# Designing a minibinder against a MarR-family regulator

The target is a bacterial transcriptional regulator of the MarR family.

Target sequence: MSYESDRINEDIAARLHGAAIRLLRLVRREDVAAGLSAPRLSALSVLVFAGPLSLAELAAAEQVRPPTMSRIVDALVKAGLATRETDARDRRAVRIAATDEGRELLEEGRRRRVRVLAARLAALGPSEQRALARGVELIEQVSRG

The starting design is a 75-residue minibinder: MTRRELLREFRENHREFRRELRELLRSGADEDDEDFESEFWILWITFDEAQWQIFEAMERVNRDEDDDDDDRRRR

The predicted pose of the binder on its target:
Amino acid sequence: MSYESDRINEDIAARLHGAAIRLLRLVRREDVAAGLSAPRLSALSVLVFAGPLSLAELAAAEQVRPPTMSRIVDALVKAGLATRETDARDRRAVRIAATDEGRELLEEGRRRRVRVLAARLAALGPSEQRALARGVELIEQVSRG
Amino acid sequence: MTRRELLREFRENHREFRRELRELLRSGADEDDEDFESEFWILWITFDEAQWQIFEAMERVNRDEDDDDDDRRRR
């Protein structure tokens, strides 16, 4: 019955929406990115996933002026999260790279969020965990697009 | 997913994050404000998780290519 199916889907969607918000709030409290400000954290992320980059490339990616980006990079370097390297082929070129510590900062933040959820899932029985895994696959399927 | 498709998603995800962060900062939110902190962290963890999943997918593609290279030539 078409109407009954639509009603079931709307009920599932409403509950999924509420559950997703609760899960997001649960993990938010666990990610304490080591006290980095938003601009520093944003820049570090670009360096980890897309670096090394020149200062100009990083400034363009972050859509800030180079002097502003230089201050952000200085802070990351002082914290041991990034380095400035001279390009061997062009000594006027400076490349900025995340350090192992900078990458680990982001990885550990993510691990903490995942660990919070895993601890909550451990309270479920094995059959419930398998059912949830199937539900996650379906959520991933419907959310792609 | 292909490597090219993954790179496109990575760039799109980063572009979307930057757009939303600029809007949050333009709205006059003080970075020390609890409202800013709450909105930023939701934006950040949403973005960061998506980037890690794309990164892991690219690592699987790279691992498959490395395994093929190892089979063709013994290092």
């Amino acid at each position: 019955m078409s109407y009954e199916s639509d009603r079931i889907n709307e009920d599932i969607a409403a509950r999924l929406h509420g559950a997703a918000i609760r899960l997001l709030r649960l993990v938010r409290r666990e990610d304490v990115a080591a006290g980095l400000s938003a601009p520093r954290l944003s820049a570090l992320s670009v360096l980890v996933f897309a670096g090394p980059l020149s200062l100009a490339e990083l400034a363009a990616a972050e859509q800030v002026r180079p002097p502003t980006m230089s201050r952000i990079v200085d802070a990351l370097v002082k914290a041991g999260l990034a380095t400035r390297e001279t390009d061997a082929r062009d000594r006027r070129a400076v490349r900025i790279a995340a350090t192992d510590e900078g990458r680990e900062l982001l990885e550990e933040g993510r691990r903490r969020r995942v660990r919070v959820l895993a601890a909550r899932l451990a309270a479920l029985g094995p059959s419930e965990q398998r059912a949830l895994a199937r539900g996650v696959e379906l959520i991933e399927q419907v959310s792609r697009g | 997913m292909t490597r090219r498709e993954l790179l496109r998603e990575f760039r799109e995800n980063h572009r979307e994050f930057r757009r939303e962060l600029r809007e949050l900062l333009r709205s006059g939110a003080d970075e020390d404000d609890e409202d800013f902190e709450s909105e930023f962290w939701i934006l950040w963890i949403t973005f960061d998780e998506a980037q890690w999943q794309i990164f892991e997918a690219m690592e699987r593609v790279n691992r498959d290519e490395d395994d093929d290279d190892d089979d063709r030539r013994r290092r």

The site is mostly helical. On the target, L41, S42, S45, V46 and F49 form an uncharged stretch, bordered by R28 and D31, the A60–V64 segment, and a helix bearing R103, L106, E107, R110 and R113. The binder meets it with two helices.

All structures and effects described here are model predictions, untested by experiment. Each variant is compared with the baseline, the best design up to that point.

## Around target S42 and E62

The first variant combines F17→Y, F40→W and A50→E, and it ranks higher than the start. Binder F17 packs against target S42, whereas tyrosine hydrogen-bonds to it. The larger ring of W40 keeps target A38 and trades L41 for P39 and S42. Binder E50 only grazes target R144. The pose also shifts, bringing binder L21 and L25 onto target E62 and Q63, so the gain may be collective. All three edits enter the baseline.

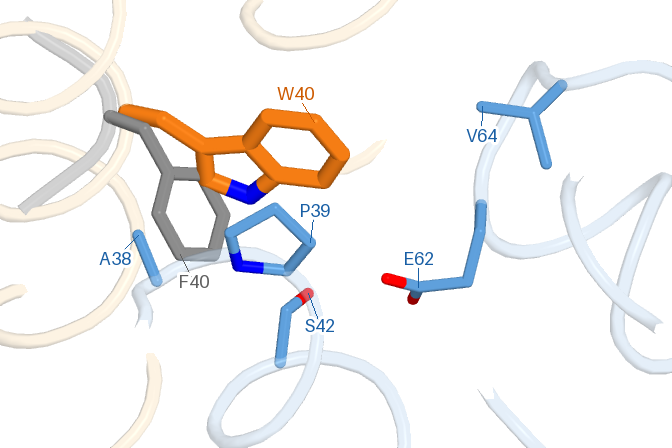
F40→W near target A38, P39 and S42, with the old binder overlaid on the new pose, the old side chain gray, the new one orange and target residues blue. In every panel, a dashed line is a polar contact in that particular model; a bond that most other predictions lack is treated as absent in the text.

R18→H with E37→N and D48→E is predicted to be strongly deleterious. Histidine exchanges packing on target A61 for hydrogen bonds to E62, and the longer E48 forms a salt bridge with target R113. However, the binder loses the hydrogen bonds from E37 to the target's A38 backbone and from D48 to target S45. The new polar contacts apparently do not compensate.

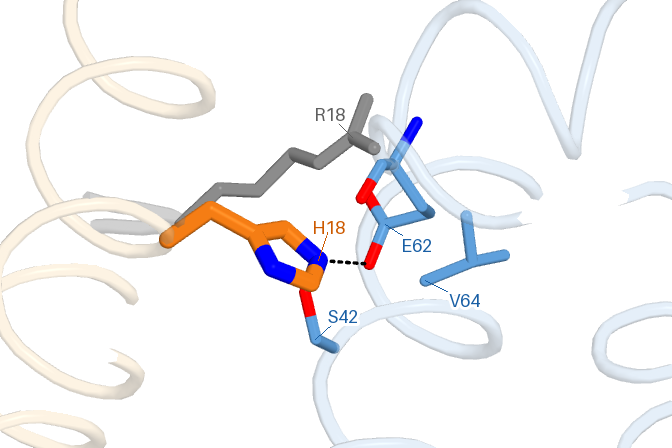
R18→H near target S42, E62 and V64, with the old binder overlaid on the new pose.

## Target F49 and its surroundings

D33→S, Q51→M and E56→Y together are predicted to strengthen binding. Binder position 33 lies in a loop and makes no steady contact either way. Methionine packs on target F49 as glutamine does, but offers the ring a more hydrophobic partner. Y56 replaces a salt bridge to target R110 with a hydrogen bond to E107, while binder W52 gains packing on target L106. This becomes the baseline.

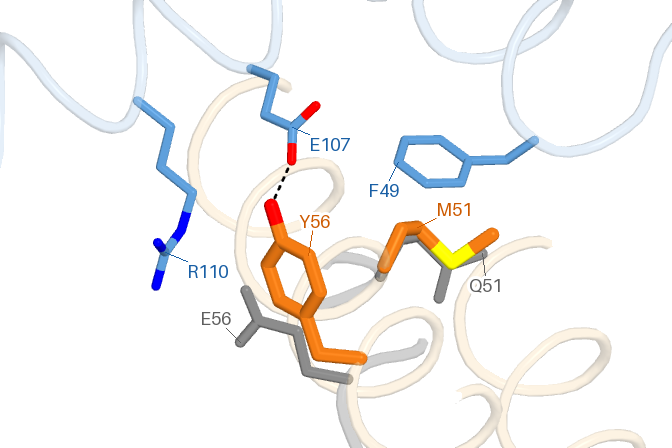
E56→Y and Q51→M with target F49, E107 and R110.

The variant carrying Y17→R, L21→H and E34→I ranks far lower. The model cannot place it reliably, leaving no new contacts to interpret. In the baseline, Y17 bonds to target S42 and L21 rests on target E62, while E34 has no steady partner. Replacing both contacting residues may undermine the seating of the first helix.

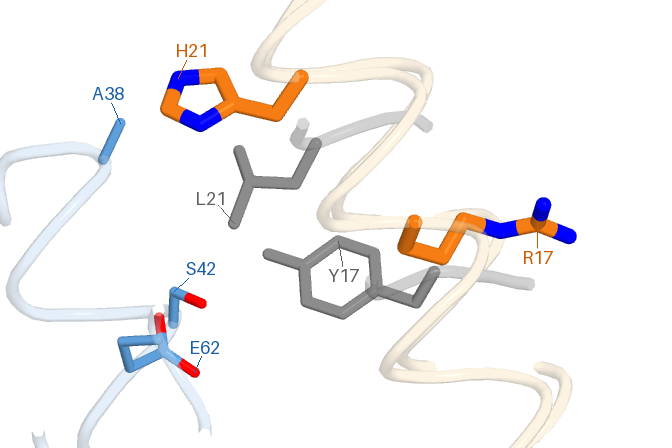
Y17→R and L21→H with target A38, S42 and E62.

F10→K, S38→V and M51→Y are predicted to weaken binding. Lysine actually packs on target F49, which F10 only brushes, but the rigid Y51 makes poorer contact with that ring than the flexible methionine does. Valine, lacking a hydroxyl, cannot keep serine's hydrogen bond to target R28.

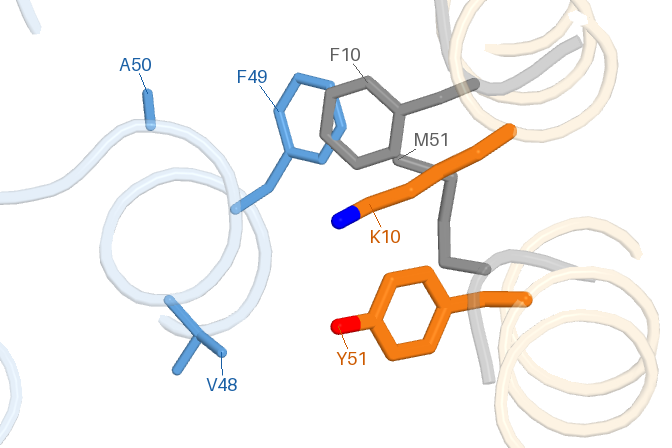
M51→Y and F10→K with target V48, F49 and A50.

## Target S45 and the arginine-rich helix

Combining W44→F, E49→N and Y56→R gives a much lower rank. Binder W44 hydrogen-bonds to target S45 and the L41 backbone. Phenylalanine still packs here but has no ring NH to donate. N49 loses the salt bridge to target R110, and R56 finds no steady partner where tyrosine bonds to target E107.

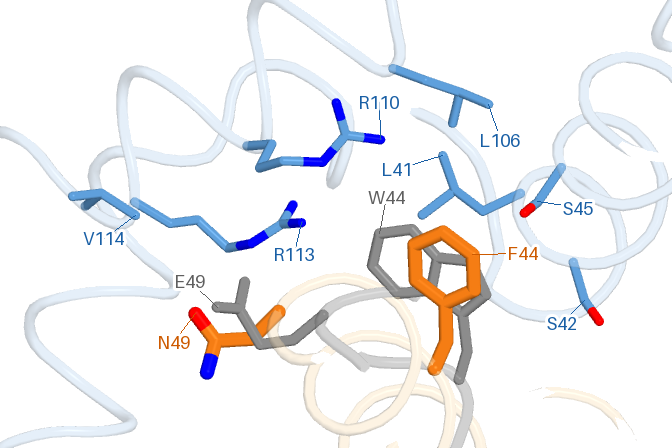
W44→F and E49→N with target L41, S45, L106 and R110.

L25→Y, D48→Q and F55→Q are predicted to be deleterious. Binder D48 both bonds to target S45 and pairs with R113, whereas the longer, neutral glutamine lies against target F49 instead. Y25 makes only glancing contact with target Q63, where leucine packs. Q55 turns packing on target R103 into a hydrogen bond, seemingly too little to offset these losses.

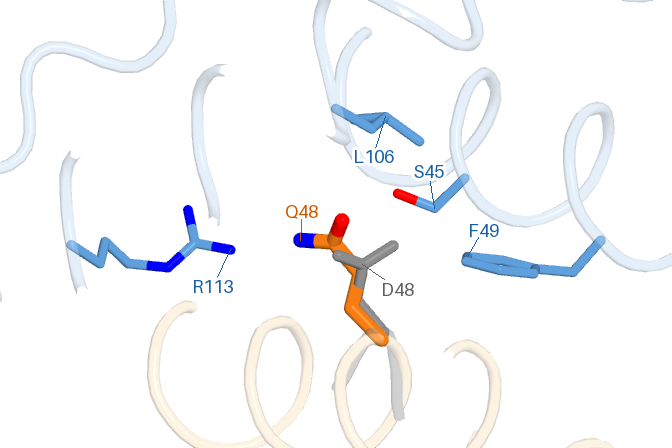
D48→Q with target S45, F49, L106 and R113.

With R18→P, M51→N and F55→I, the design falls far down the ranking and has no dependable pose. The original side chains pack on target A61, F49 and R103, respectively. Proline may also disrupt the first helix, although its effect cannot be separated from the others.

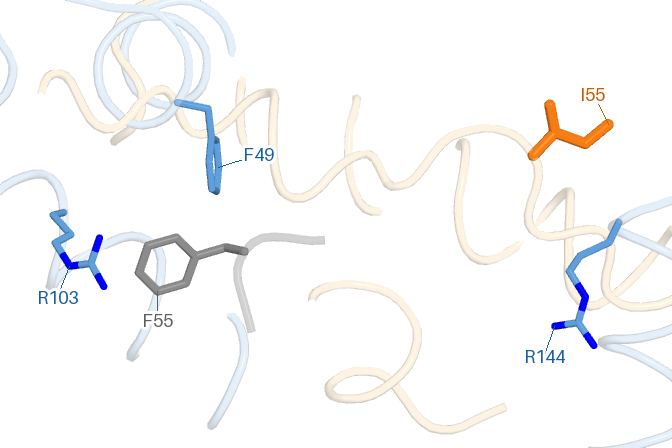
F55→I near target F49, R103 and R144, with the variant overlaid on the earlier design's pose.

Next come L25→Q, E49→K and F55→D, which rank below the baseline. Neither Q25 nor K49 holds a steady contact, and lysine puts positive charge where glutamate pairs with target R110. D55 picks up that arginine in a shifted pose but gives up packing on target R103. Supplying the salt bridge from elsewhere does not rescue this combination.

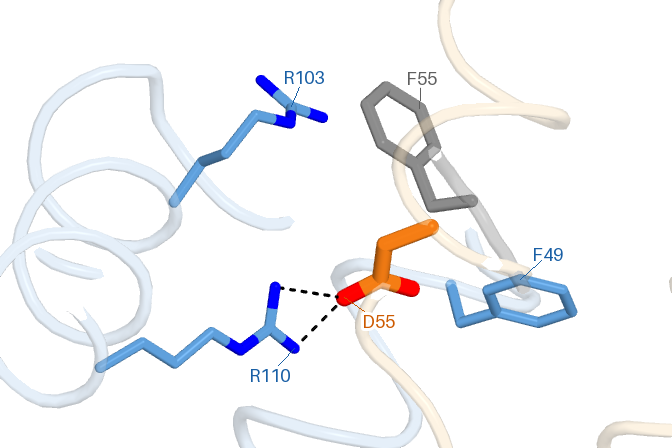
F55→D with target F49, R103 and R110.

S38→L, F47→L and W52→H are predicted to weaken binding sharply. Binder W52 spans target F49, R103, L106, E107 and R110, while the smaller histidine retains only R110. L47 loses phenylalanine's packing on target S45 and V46, and L38 cannot hydrogen-bond to target R28. The pose moves, plausibly because the second helix has lost so much aromatic surface.

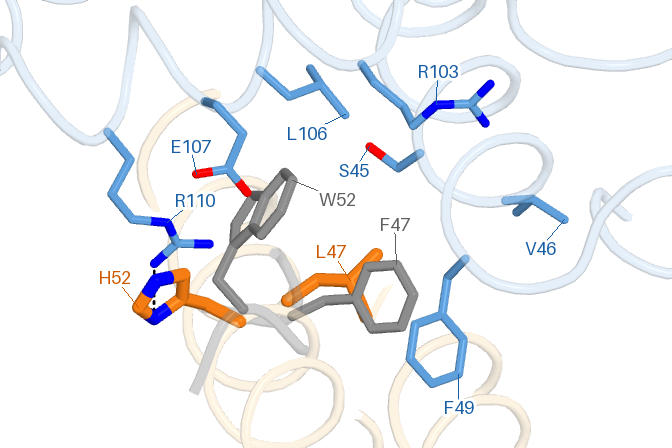
W52→H and F47→L with target S45, V46, F49, L106 and R110.

W44→F and E49→N return alongside E37→A, and the variant ranks far lower. F44 again packs without hydrogen bonding, N49 manages a hydrogen bond to target R110 but no salt bridge, and alanine loses target A38. Y56 is intact this time, which casts suspicion on the shared pair of edits without distinguishing between them.

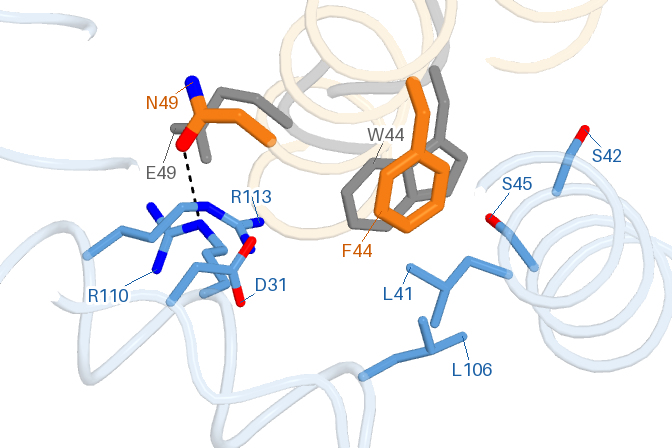
W44→F and E49→N with target L41, S42, L106 and R110.

## The flanks at target R28 and Q63

Y17→K, R22→L and I45→E are predicted to be highly deleterious, and no reliable pose emerges. The edits remove side chains that bond to target S42 and Q63 and pack on R113, respectively. Glutamate might seem a match for that arginine, but position 45 also lies near target L24 and V27, where a charge may be poorly accommodated.

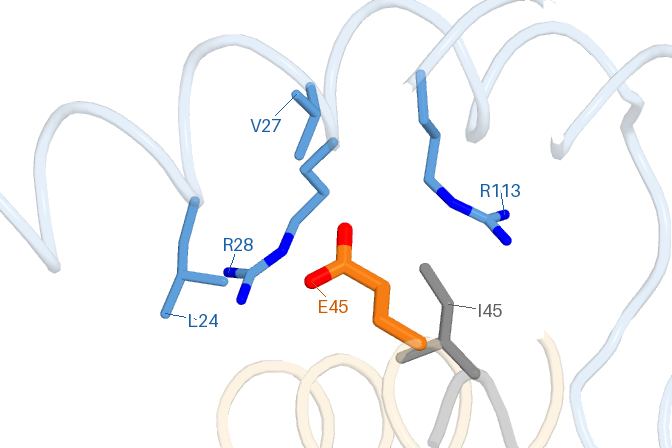
I45→E with target L24, V27, R28 and R113.

A large drop in rank follows L21→F, E34→I and S38→I. Phenylalanine loses leucine's contact with target E62, and the neighbouring binder Y17 and L25 lose theirs with target S42 and Q63. I38 packs on target R28 instead of hydrogen-bonding, and the previously uninvolved position 34 just skims it. The extra bulk at 21 may unsettle the first helix.

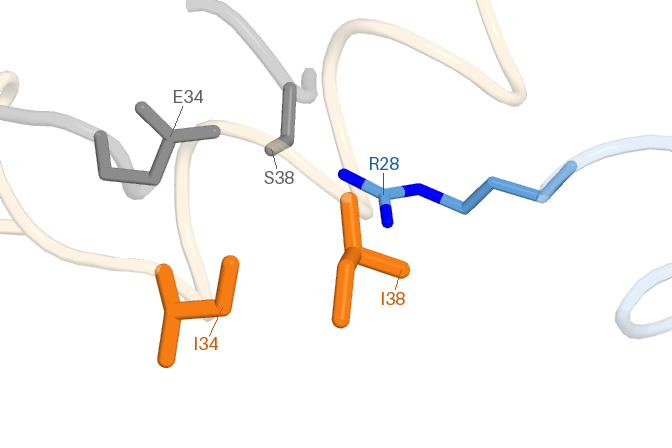
S38→I and E34→I beside target R28.

F10→V, L25→F and E49→L are predicted to weaken binding. Valine loses a marginal contact with target F49, while F25 extends its packing from target Q63 to V64. Leucine at 49 cannot form the salt bridge to target R110, and binder D48 loses its own to R113. The lost charge pairing may outweigh the added packing.

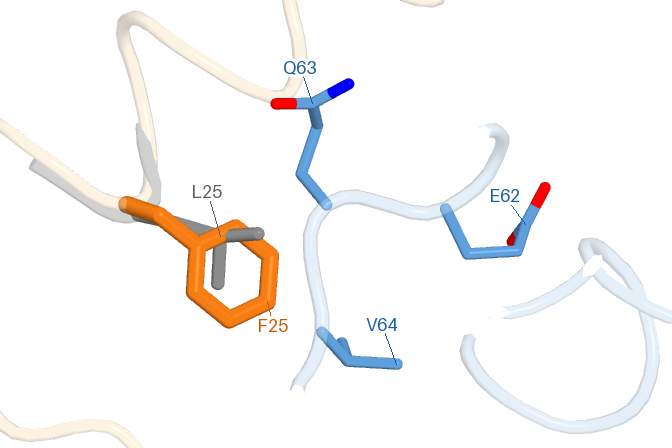
L25→F with target E62, Q63 and V64.

The combination F10→Y, R18→V and W41→L ranks well below the baseline, a large drop. Y10 gains packing on target F49 and A50 and a bond to the A50 backbone, while V18 trades target A61 for E62 and Q63. Leucine at 41 keeps target R28 but loses tryptophan's packing and hydrogen bond with D31, a plausible source of the penalty.

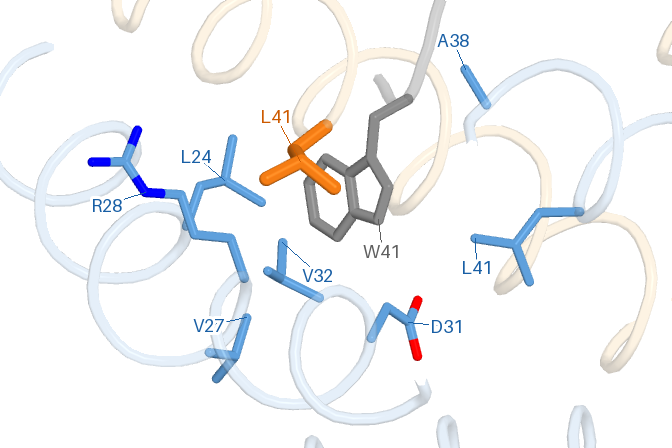
W41→L with target R28, D31 and L41.

## Target V46 and its neighbours

F47→W, Q53→P and R73→F are predicted to be beneficial. Tryptophan keeps phenylalanine's packing on target S45 and V46 and extends it to F49. Binder R18 gains hydrogen bonds to the target's A60 and A61 backbone, although D48 loses its salt bridge to target R113. Positions 53 and 73 make no steady contact before or after, so contacts do not explain any part they play. W47 is the likeliest contributor, but it is not tested alone. All three edits are kept.

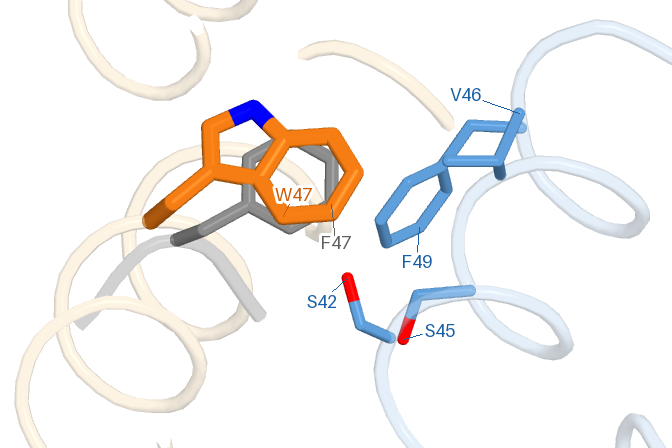
F47→W with target S42, S45, V46 and F49.

## What this target wants

That last variant is the best overall, ranking far above the start with a confidently predicted interface. It carries F17→Y, D33→S, F40→W, F47→W, A50→E, Q51→M, Q53→P, E56→Y and R73→F.

Final sequence: MTRRELLREFRENHREYRRELRELLRSGADEDSEDFESEWWILWITWDEEMWPIFYAMERVNRDEDDDDDDRFRR

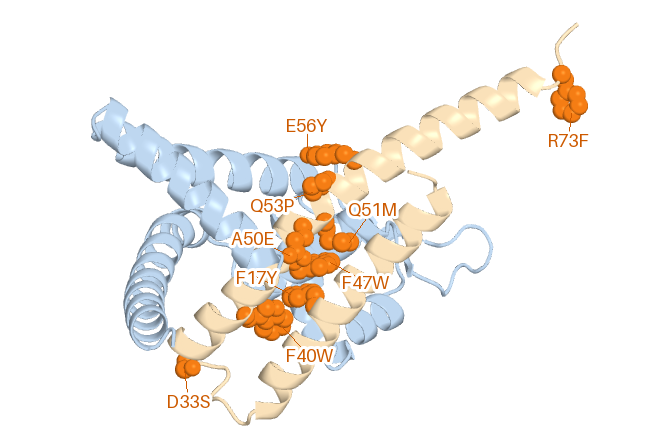
The final complex, with the target pale blue, the binder pale orange and side chains that differ from the start as orange spheres.

Because the edits come in groups, individual preferences remain inferences. The predictions favor large aromatics along the binder's second helix: W40 on target A38 and P39, W47 across target S45, V46 and F49, and W52 between target F49 and L106. W41 and W44 both pack and hydrogen-bond, to target D31 and to target L41 and S45, respectively. M51 and F55 add hydrophobic cover for target F49.

Around this core, the predictions favor D48 for target S45, E49 for target R110 and R113, I45 against target R113, E37 for the target's A38 backbone, and Y56 for target E107. On the first helix, they favor Y17 at target S42, with R18, R22 and L25 along the target's A60–Q63 segment.

They argue against shrinking the tryptophans, removing the acids at 48 and 49, placing positive charge at 17, and replacing L21 with a ring or S38 with a hydrophobic residue. New contacts seem to help most when the existing aromatic packing and hydrogen bonds survive.